User: The target is a BON domain-containing protein from Nitrospira.

Target sequence: MNHFSSYSFSDGWHHIPALLIMALVFTSFGCGSPLGHDAEVSDRNEYIAGRVKVALMQEGLDAAPINIIVRNGVVTLGGFVEKGPQRQTAEKAASNVPGVDSVINDIQVK

Starting minibinder: DDEDEEEAARRRRRQIQQLVRVFRQIERELERAMRRARAAGDRALEERLIRQLNQAYRFFDRILNAYSRASN

Backbone model:
Amino acid sequence: MNHFSSYSFSDGWHHIPALLIMALVFTSFGCGSPLGHDAEVSDRNEYIAGRVKVALMQEGLDAAPINIIVRNGVVTLGGFVEKGPQRQTAEKAASNVPGVDSVINDIQVK
Amino acid sequence: DDEDEEEAARRRRRQIQQLVRVFRQIERELERAMRRARAAGDRALEERLIRQLNQAYRFFDRILNAYSRASN
């Protein structure tokens, strides 16, 4: 894509690397895993944790050292944030994730 | 010097938000497929889609770590 749009310093150019990254994620296949093991429970816990991670990123908490542990629909948030409202923001974001039954908020404010 | 660091931090945050938006599109599509599989009672497909989502989350986490290390 080399027409003179870059001459205008359009912000649209920042989307191209993201699209390539998305394509790589889609083409990056995982190995076929056997079905019917305890892996199903582990896979669902990992999914919920990943969803929570993304929700925290959307709230601007990407730099905070927040740990996420998921067991049986219970999300435990640990680690540190710099400001008190960030602690509550993290809890609210996690509680909004489908599959989360409750949130234990062990985040401390530095 | 502090102004340069502040500007770089704003640019990095903007790039991360763009990455999050793109990842959310993939997430929404896979979640829709997962819900359709659940409604159809196709548990094997639902589990396969969950594994694909987990691979995407792991890849996303690697990219975020790379962005954080590139802040030097």

All structures and effects of sequence changes here are computed predictions, not measurements.

Explain whether the M34I mutant is predicted to gain or lose affinity compared with the starting design, our first template.

Expert: It loses a great deal of predicted affinity. Met34, in the binder's first helix, rests against target Tyr47. A shorter, branched isoleucine may not reach that ring, but the mutant cannot be placed reliably on the target, so its contacts are unknown.

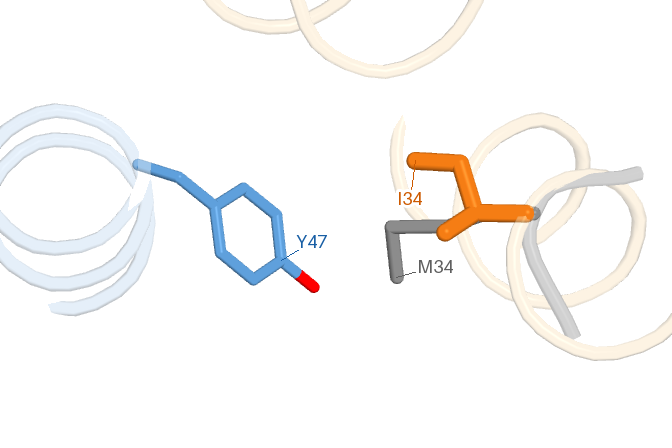
M34I overlaid on the template's pose near target Tyr47, with the old side chain gray, the new one orange and target residues blue. Each close-up shows one of several predicted models, with close polar atoms joined by dashes; a bond that most other predictions lack is treated as absent in the text.

User: Weaker or stronger in the prediction: the binder with Y57I?

Expert: Much weaker, as modelled. Tyr57, in the binder's second helix, lies across target Tyr47, Gly50, Arg51 and Val54. Isoleucine probably cannot cover so broad a patch, though no trustworthy binding arrangement emerges to confirm it.

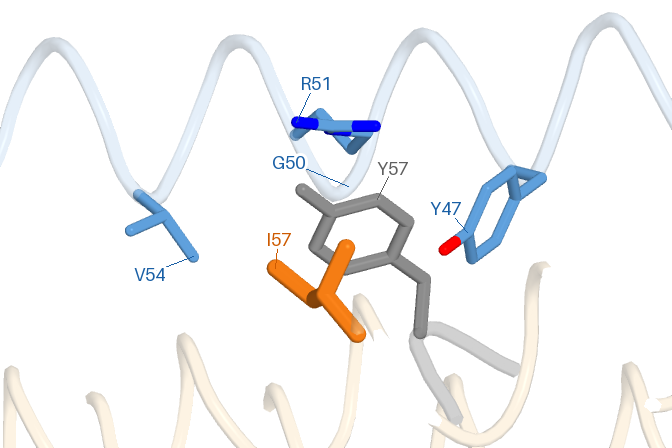
Y57I with target Tyr47, Gly50, Arg51 and Val54.

User: Is the L53G mutant expected to bind worse than the template?

Expert: No, it is expected to bind far better, and it becomes the template. Leu53 in the binder's second helix sits against target Tyr47, which glycine only grazes. Binder Leu30 and Ile50 now meet that ring instead, while contacts from binder Arg24 to target Gln58 and binder Phe59 to target Val25 lapse. Removing the side chain may let the tyrosine settle between the helices.

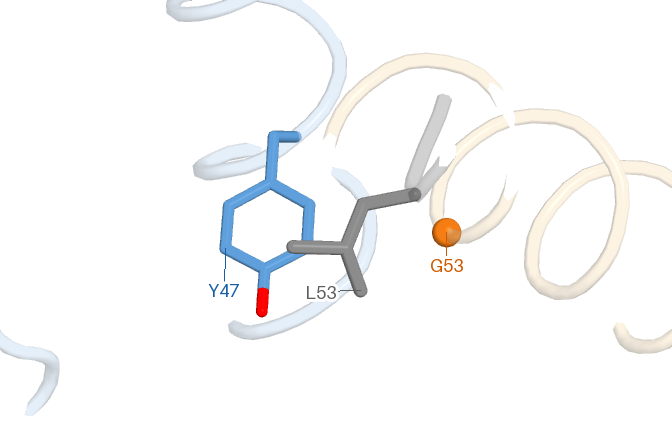
L53G with target Tyr47.

User: Does E27L gain or lose predicted affinity against this new template?

Expert: It loses heavily in the prediction. Glu27 in the binder's first helix only brushes target Arg51 and Val54. Leucine engages target Tyr47 instead, and the binder shifts, parting its Ile16 from target Asp62 and its Val20 from target Gln58. A greasy side chain here may draw the helix out of position.

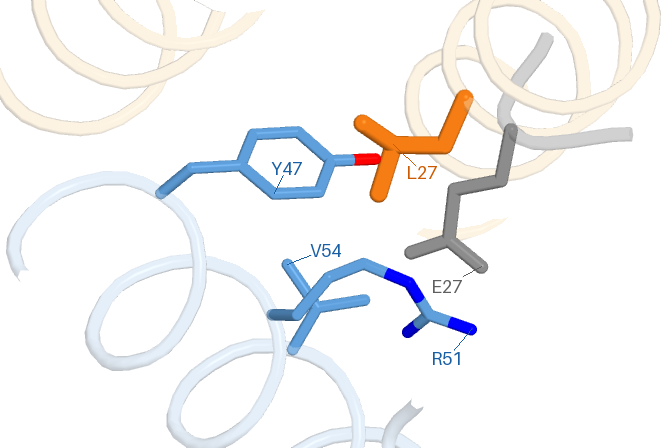
E27L with target Tyr47, Arg51 and Val54.

User: Weaker or stronger with L30E, E31K and E47Q together?

Expert: Predicted binding is much weaker. Binder Glu30 replaces leucine's nonpolar contact with a hydrogen bond to target Tyr47 and a salt bridge to target Arg51. Binder Glu31 has both of those bonds in the template, but Lys31 gives them up and touches target Pro98. Binder Gln47 stays against target Glu40, without the like charge. Reversing a charge beside the arginine is a plausible cost, but the three effects cannot be separated.

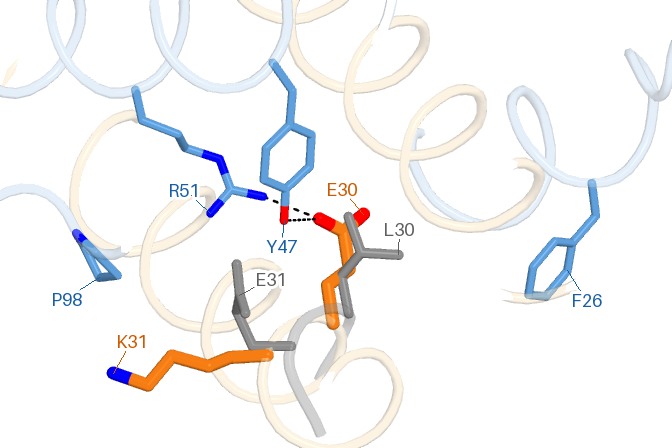
L30E and E31K with target Phe26, Tyr47, Arg51 and Pro98.

User: With Gly53 now in place, is the Y57I mutant worse than the template?

Expert: Yes, its computed binding is far worse. This time the contacts can be read: isoleucine keeps target Tyr47 and Gly50 but misses Arg51 and Val54, which the tyrosine also covers. That supports the need for a broad ring.

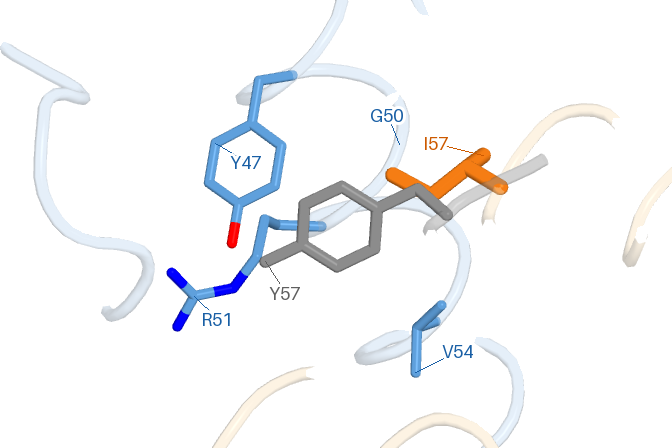
Y57I beside target Tyr47, Gly50, Arg51 and Val54.

User: Explain whether R43N gains or loses affinity.

Expert: Neither; predicted affinity is about the same, and the template is kept. Arg43 in the binder's second helix forms a salt bridge with target Glu40, whereas asparagine finds no lasting partner. The bridge seems dispensable, as do contacts with target Ile21, Met22 and Phe26 that also disappear.

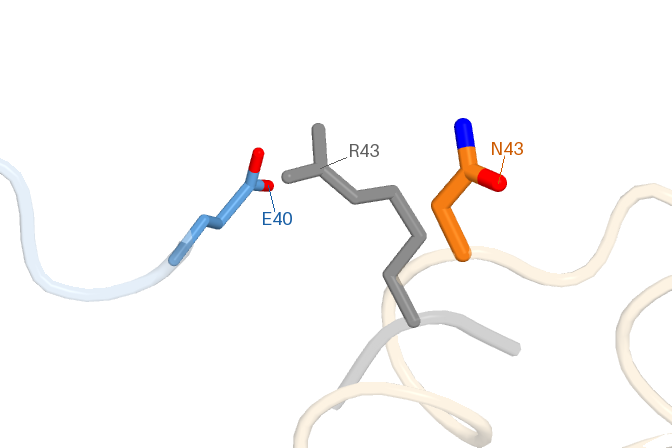
R43N with target Glu40.

User: Weaker or stronger: the binder with F23M?

Expert: Weaker, by prediction. Phe23 in the binder's first helix hardly reaches target Val54, and methionine actually makes fuller contact with it, while binder Leu30 leaves target Tyr47. These contacts do not readily explain the loss. The ring may help support the binder's own fold.

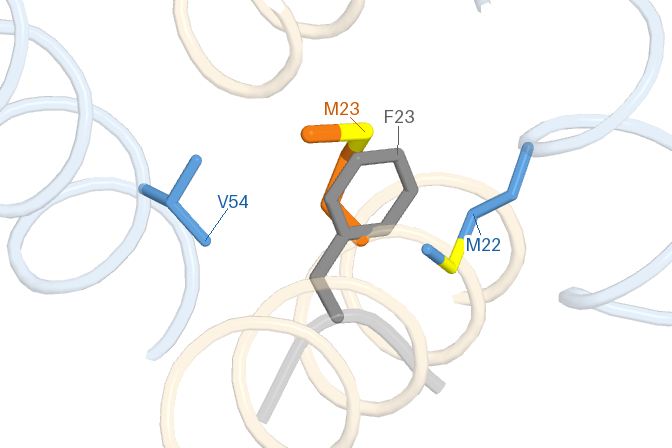
F23M with target Met22 and Val54.

User: Is the L49M mutant worse at binding?

Expert: No, it is predicted to be roughly equivalent, so the template stands. Leu49 in the binder's second helix leans on target Phe26, and methionine has no stable contact. Binder Leu30 again leaves target Tyr47, which suggests that neither contact matters much.

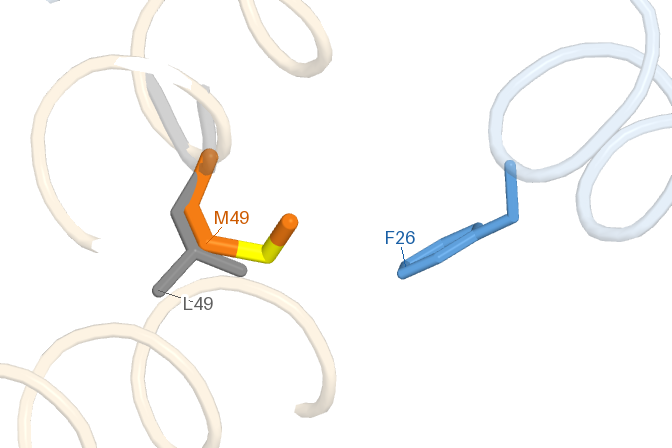
L49M with target Phe26.

User: Does the mutant combining I16L, E31Q and L49F gain or lose affinity?

Expert: It loses much of its modelled affinity. Binder Leu16 touches target Asp62 as isoleucine does. Binder Gln31 keeps the hydrogen bond to target Tyr47 but lacks the salt bridge to Arg51, and binder Phe49 lets go of target Phe26. The missing charge is a reasonable suspect, though this mutant does not isolate it.

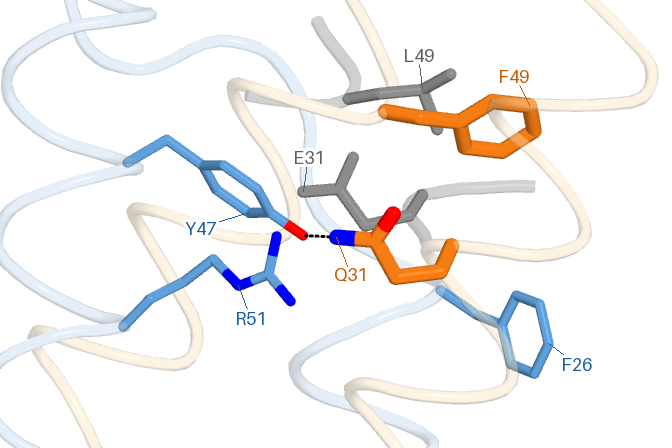
E31Q and L49F with target Phe26, Tyr47 and Arg51.

User: Weaker or stronger with E31D, R43E and Q52A?

Expert: Neither; expected binding is similar despite a shift in the binder's placement, and the template stays. Binder Asp31 drops the hydrogen bond to target Tyr47 but preserves the salt bridge to Arg51. Binder Glu43 loses the bridge to target Glu40, and binder Ala52 touches target Leu24 in place of Phe26. At position 31, charge may count for more than the hydrogen bond.

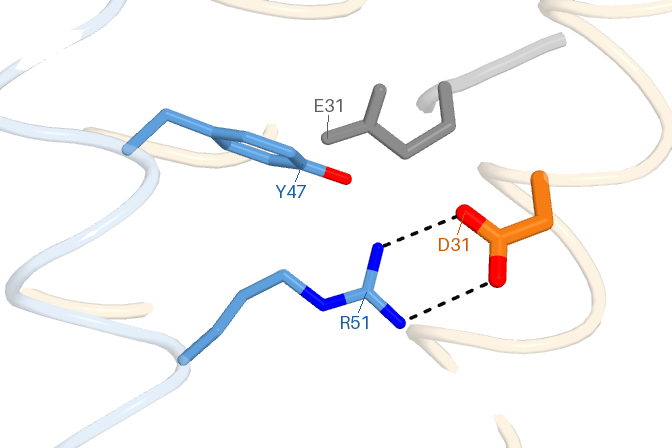
E31D with target Tyr47 and Arg51.

User: Does Q52M bind worse than the template?

Expert: No, it is about equal in the prediction and is not carried forward. Gln52 in the binder's second helix lies against target Phe26 and hydrogen-bonds to its backbone. Methionine cannot make that bond and merely skims target Met22 and Val25, so this region again appears to contribute little.

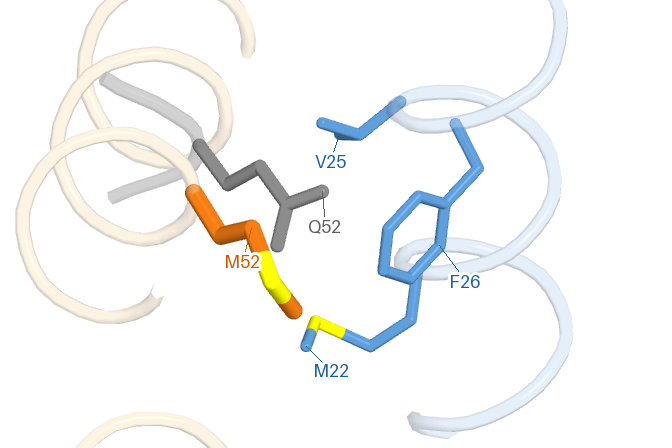
Q52M with target Met22, Val25 and Phe26.

User: Explain whether V20I gains or loses affinity.

Expert: Its computed affinity falls sharply. Val20 in the binder's first helix fits against target Met57 and Gln58. Isoleucine retains only Met57, and binder Gln17 loses its hydrogen bond to that residue's backbone. The site may be too snug for even one more carbon.

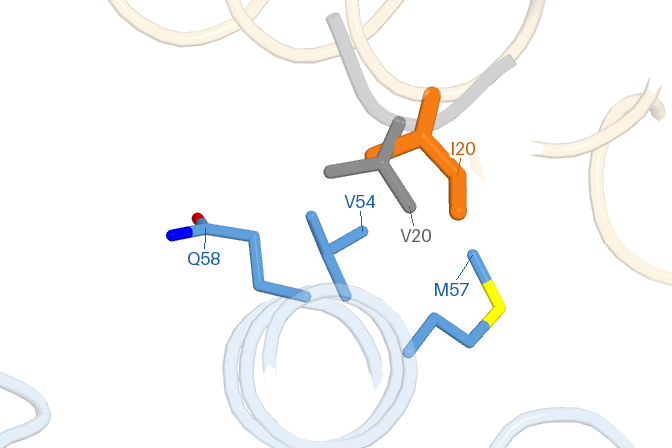
V20I with target Val54, Met57 and Gln58.

User: Weaker or stronger: the binder with I63N?

Expert: Far weaker, as predicted. Ile63 in the binder's second helix has no persistent target contact, while asparagine meets target Trp13. Elsewhere, binder Arg24 comes away from target Val54. The contacts offer no clear explanation, but a polar residue here could disturb the packing between the binder's helices.

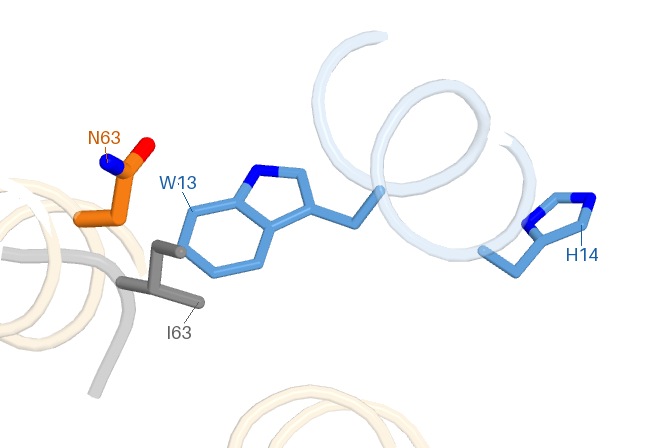
I63N with target Trp13 and His14.

User: Is the Y57K mutant worse at binding?

Expert: Yes, it is predicted to be far worse, with no dependable placement on the target. Lysine lacks the flat face that tyrosine lays over target Tyr47, Gly50, Arg51 and Val54. It would also bring a positive charge near that arginine, which probably adds to the cost.

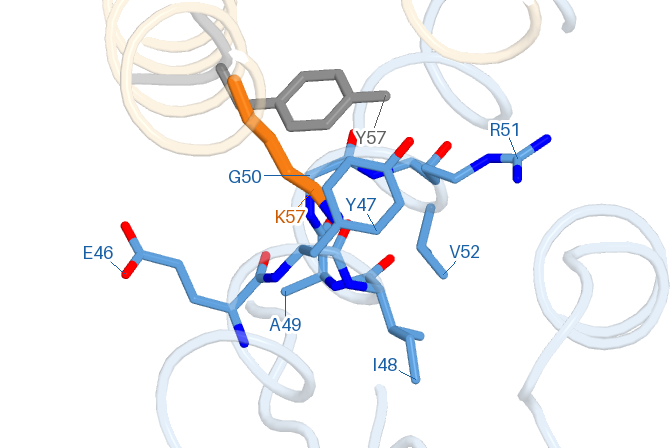
Y57K overlaid on the template's pose, with target Glu46 through Val52.

User: Does Y57F gain or lose affinity?

Expert: It gains predicted affinity and joins L53G in the template. Phenylalanine covers target Tyr47, Gly50, Arg51 and Val54 just as tyrosine does. Taken with the isoleucine and lysine mutants, this points to the ring as the essential feature, lying where the target's glycine leaves room. The contacts do not show why losing the hydroxyl helps; perhaps it is costly to bury.

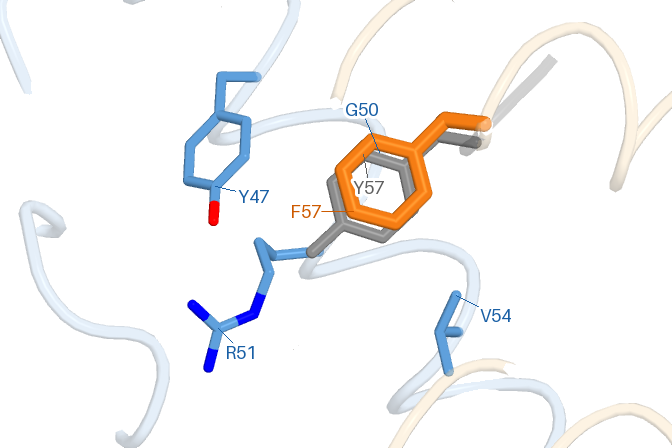
Y57F with target Tyr47, Gly50, Arg51 and Val54.

User: Weaker or stronger with E31D, E47M and F60L?

Expert: Stronger in the prediction, and all three changes enter the template. Binder Asp31 keeps the salt bridge to target Arg51 without the hydrogen bond to Tyr47. Binder Met47 removes a negative charge beside target Glu40 and lies against both Glu40 and Arg44. Binder Leu60 retains target Met57 but gives up Lys53 and Val54.

Elsewhere, binder Ile16 and Leu19 reach target Met57, and the binder's own Arg51 pairs with target Asp43. Relief of charge repulsion may contribute, but no single change can be given the credit.

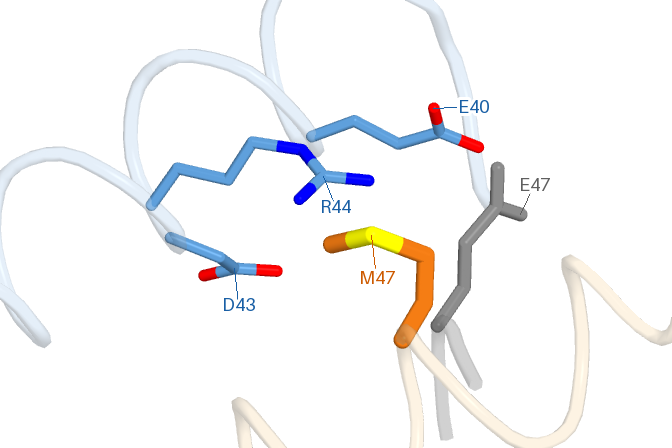
E47M with target Glu40, Asp43 and Arg44.

User: Is the R24A mutant worse than this template?

Expert: Yes, its modelled binding is far worse. Arg24 in the binder's first helix rests on target Val54 and hydrogen-bonds to Gln58, and alanine scarcely reaches either. Binder Arg12 also loses its salt bridge to target Asp62, and binder Ile16 and Leu19 leave target Met57. The arginine's reach seems to outweigh the drawback of sitting near the target's positive Arg51.

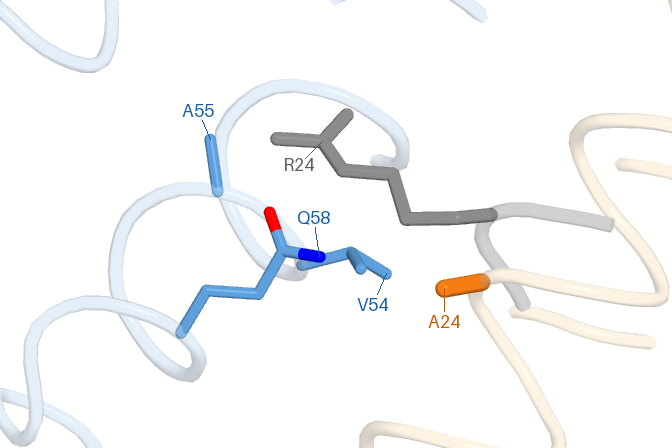
R24A with target Val54, Ala55 and Gln58.

User: Which design comes out best overall, and what does this target want from a binder?

Expert: The best carries E31D, E47M, L53G, Y57F and F60L. It is predicted to bind far better than the starting design, with a confidently modelled interface.

Final sequence: DDEDEEEAARRRRRQIQQLVRVFRQIERELDRAMRRARAAGDRALEMRLIRQGNQAFRFLDRILNAYSRASN

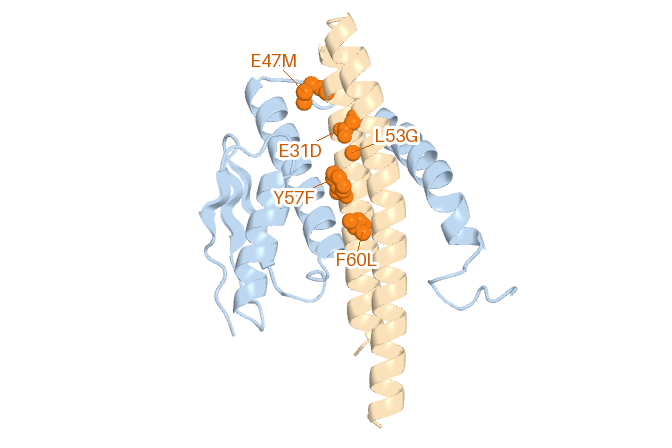
The whole final complex, with the target pale blue, the binder pale orange and side chains that differ from the start as orange spheres.

The predictions favor a binder whose two helices cover the target from Glu40 to Asp62, centered on Tyr47, Gly50, Arg51 and Val54. The clearest preferences are glycine at binder position 53, apparently leaving room for target Tyr47, and an aromatic ring at binder position 57, with phenylalanine ahead of tyrosine. Along the first helix, they favor a long methionine at 34 against target Tyr47, a compact valine at 20 against target Met57 and Gln58, and an arginine at 24 reaching target Val54 and Gln58.

Acidic side chains at binder positions 27 and 31 suit target Arg51, and methionine at 47 with leucine at 60 fares well, although the evidence for 31, 47 and 60 comes only from combined changes. Binder positions 43, 49 and 52 tolerate the single changes tried.

The predictions argue against replacing the ring at binder position 57 with a branched or charged side chain, enlarging 20, truncating 24, putting isoleucine at 34, or removing the acids near target Arg51. They also favor keeping binder Phe23 and Ile63, where changes are costly even though those side chains make little direct contact with the target.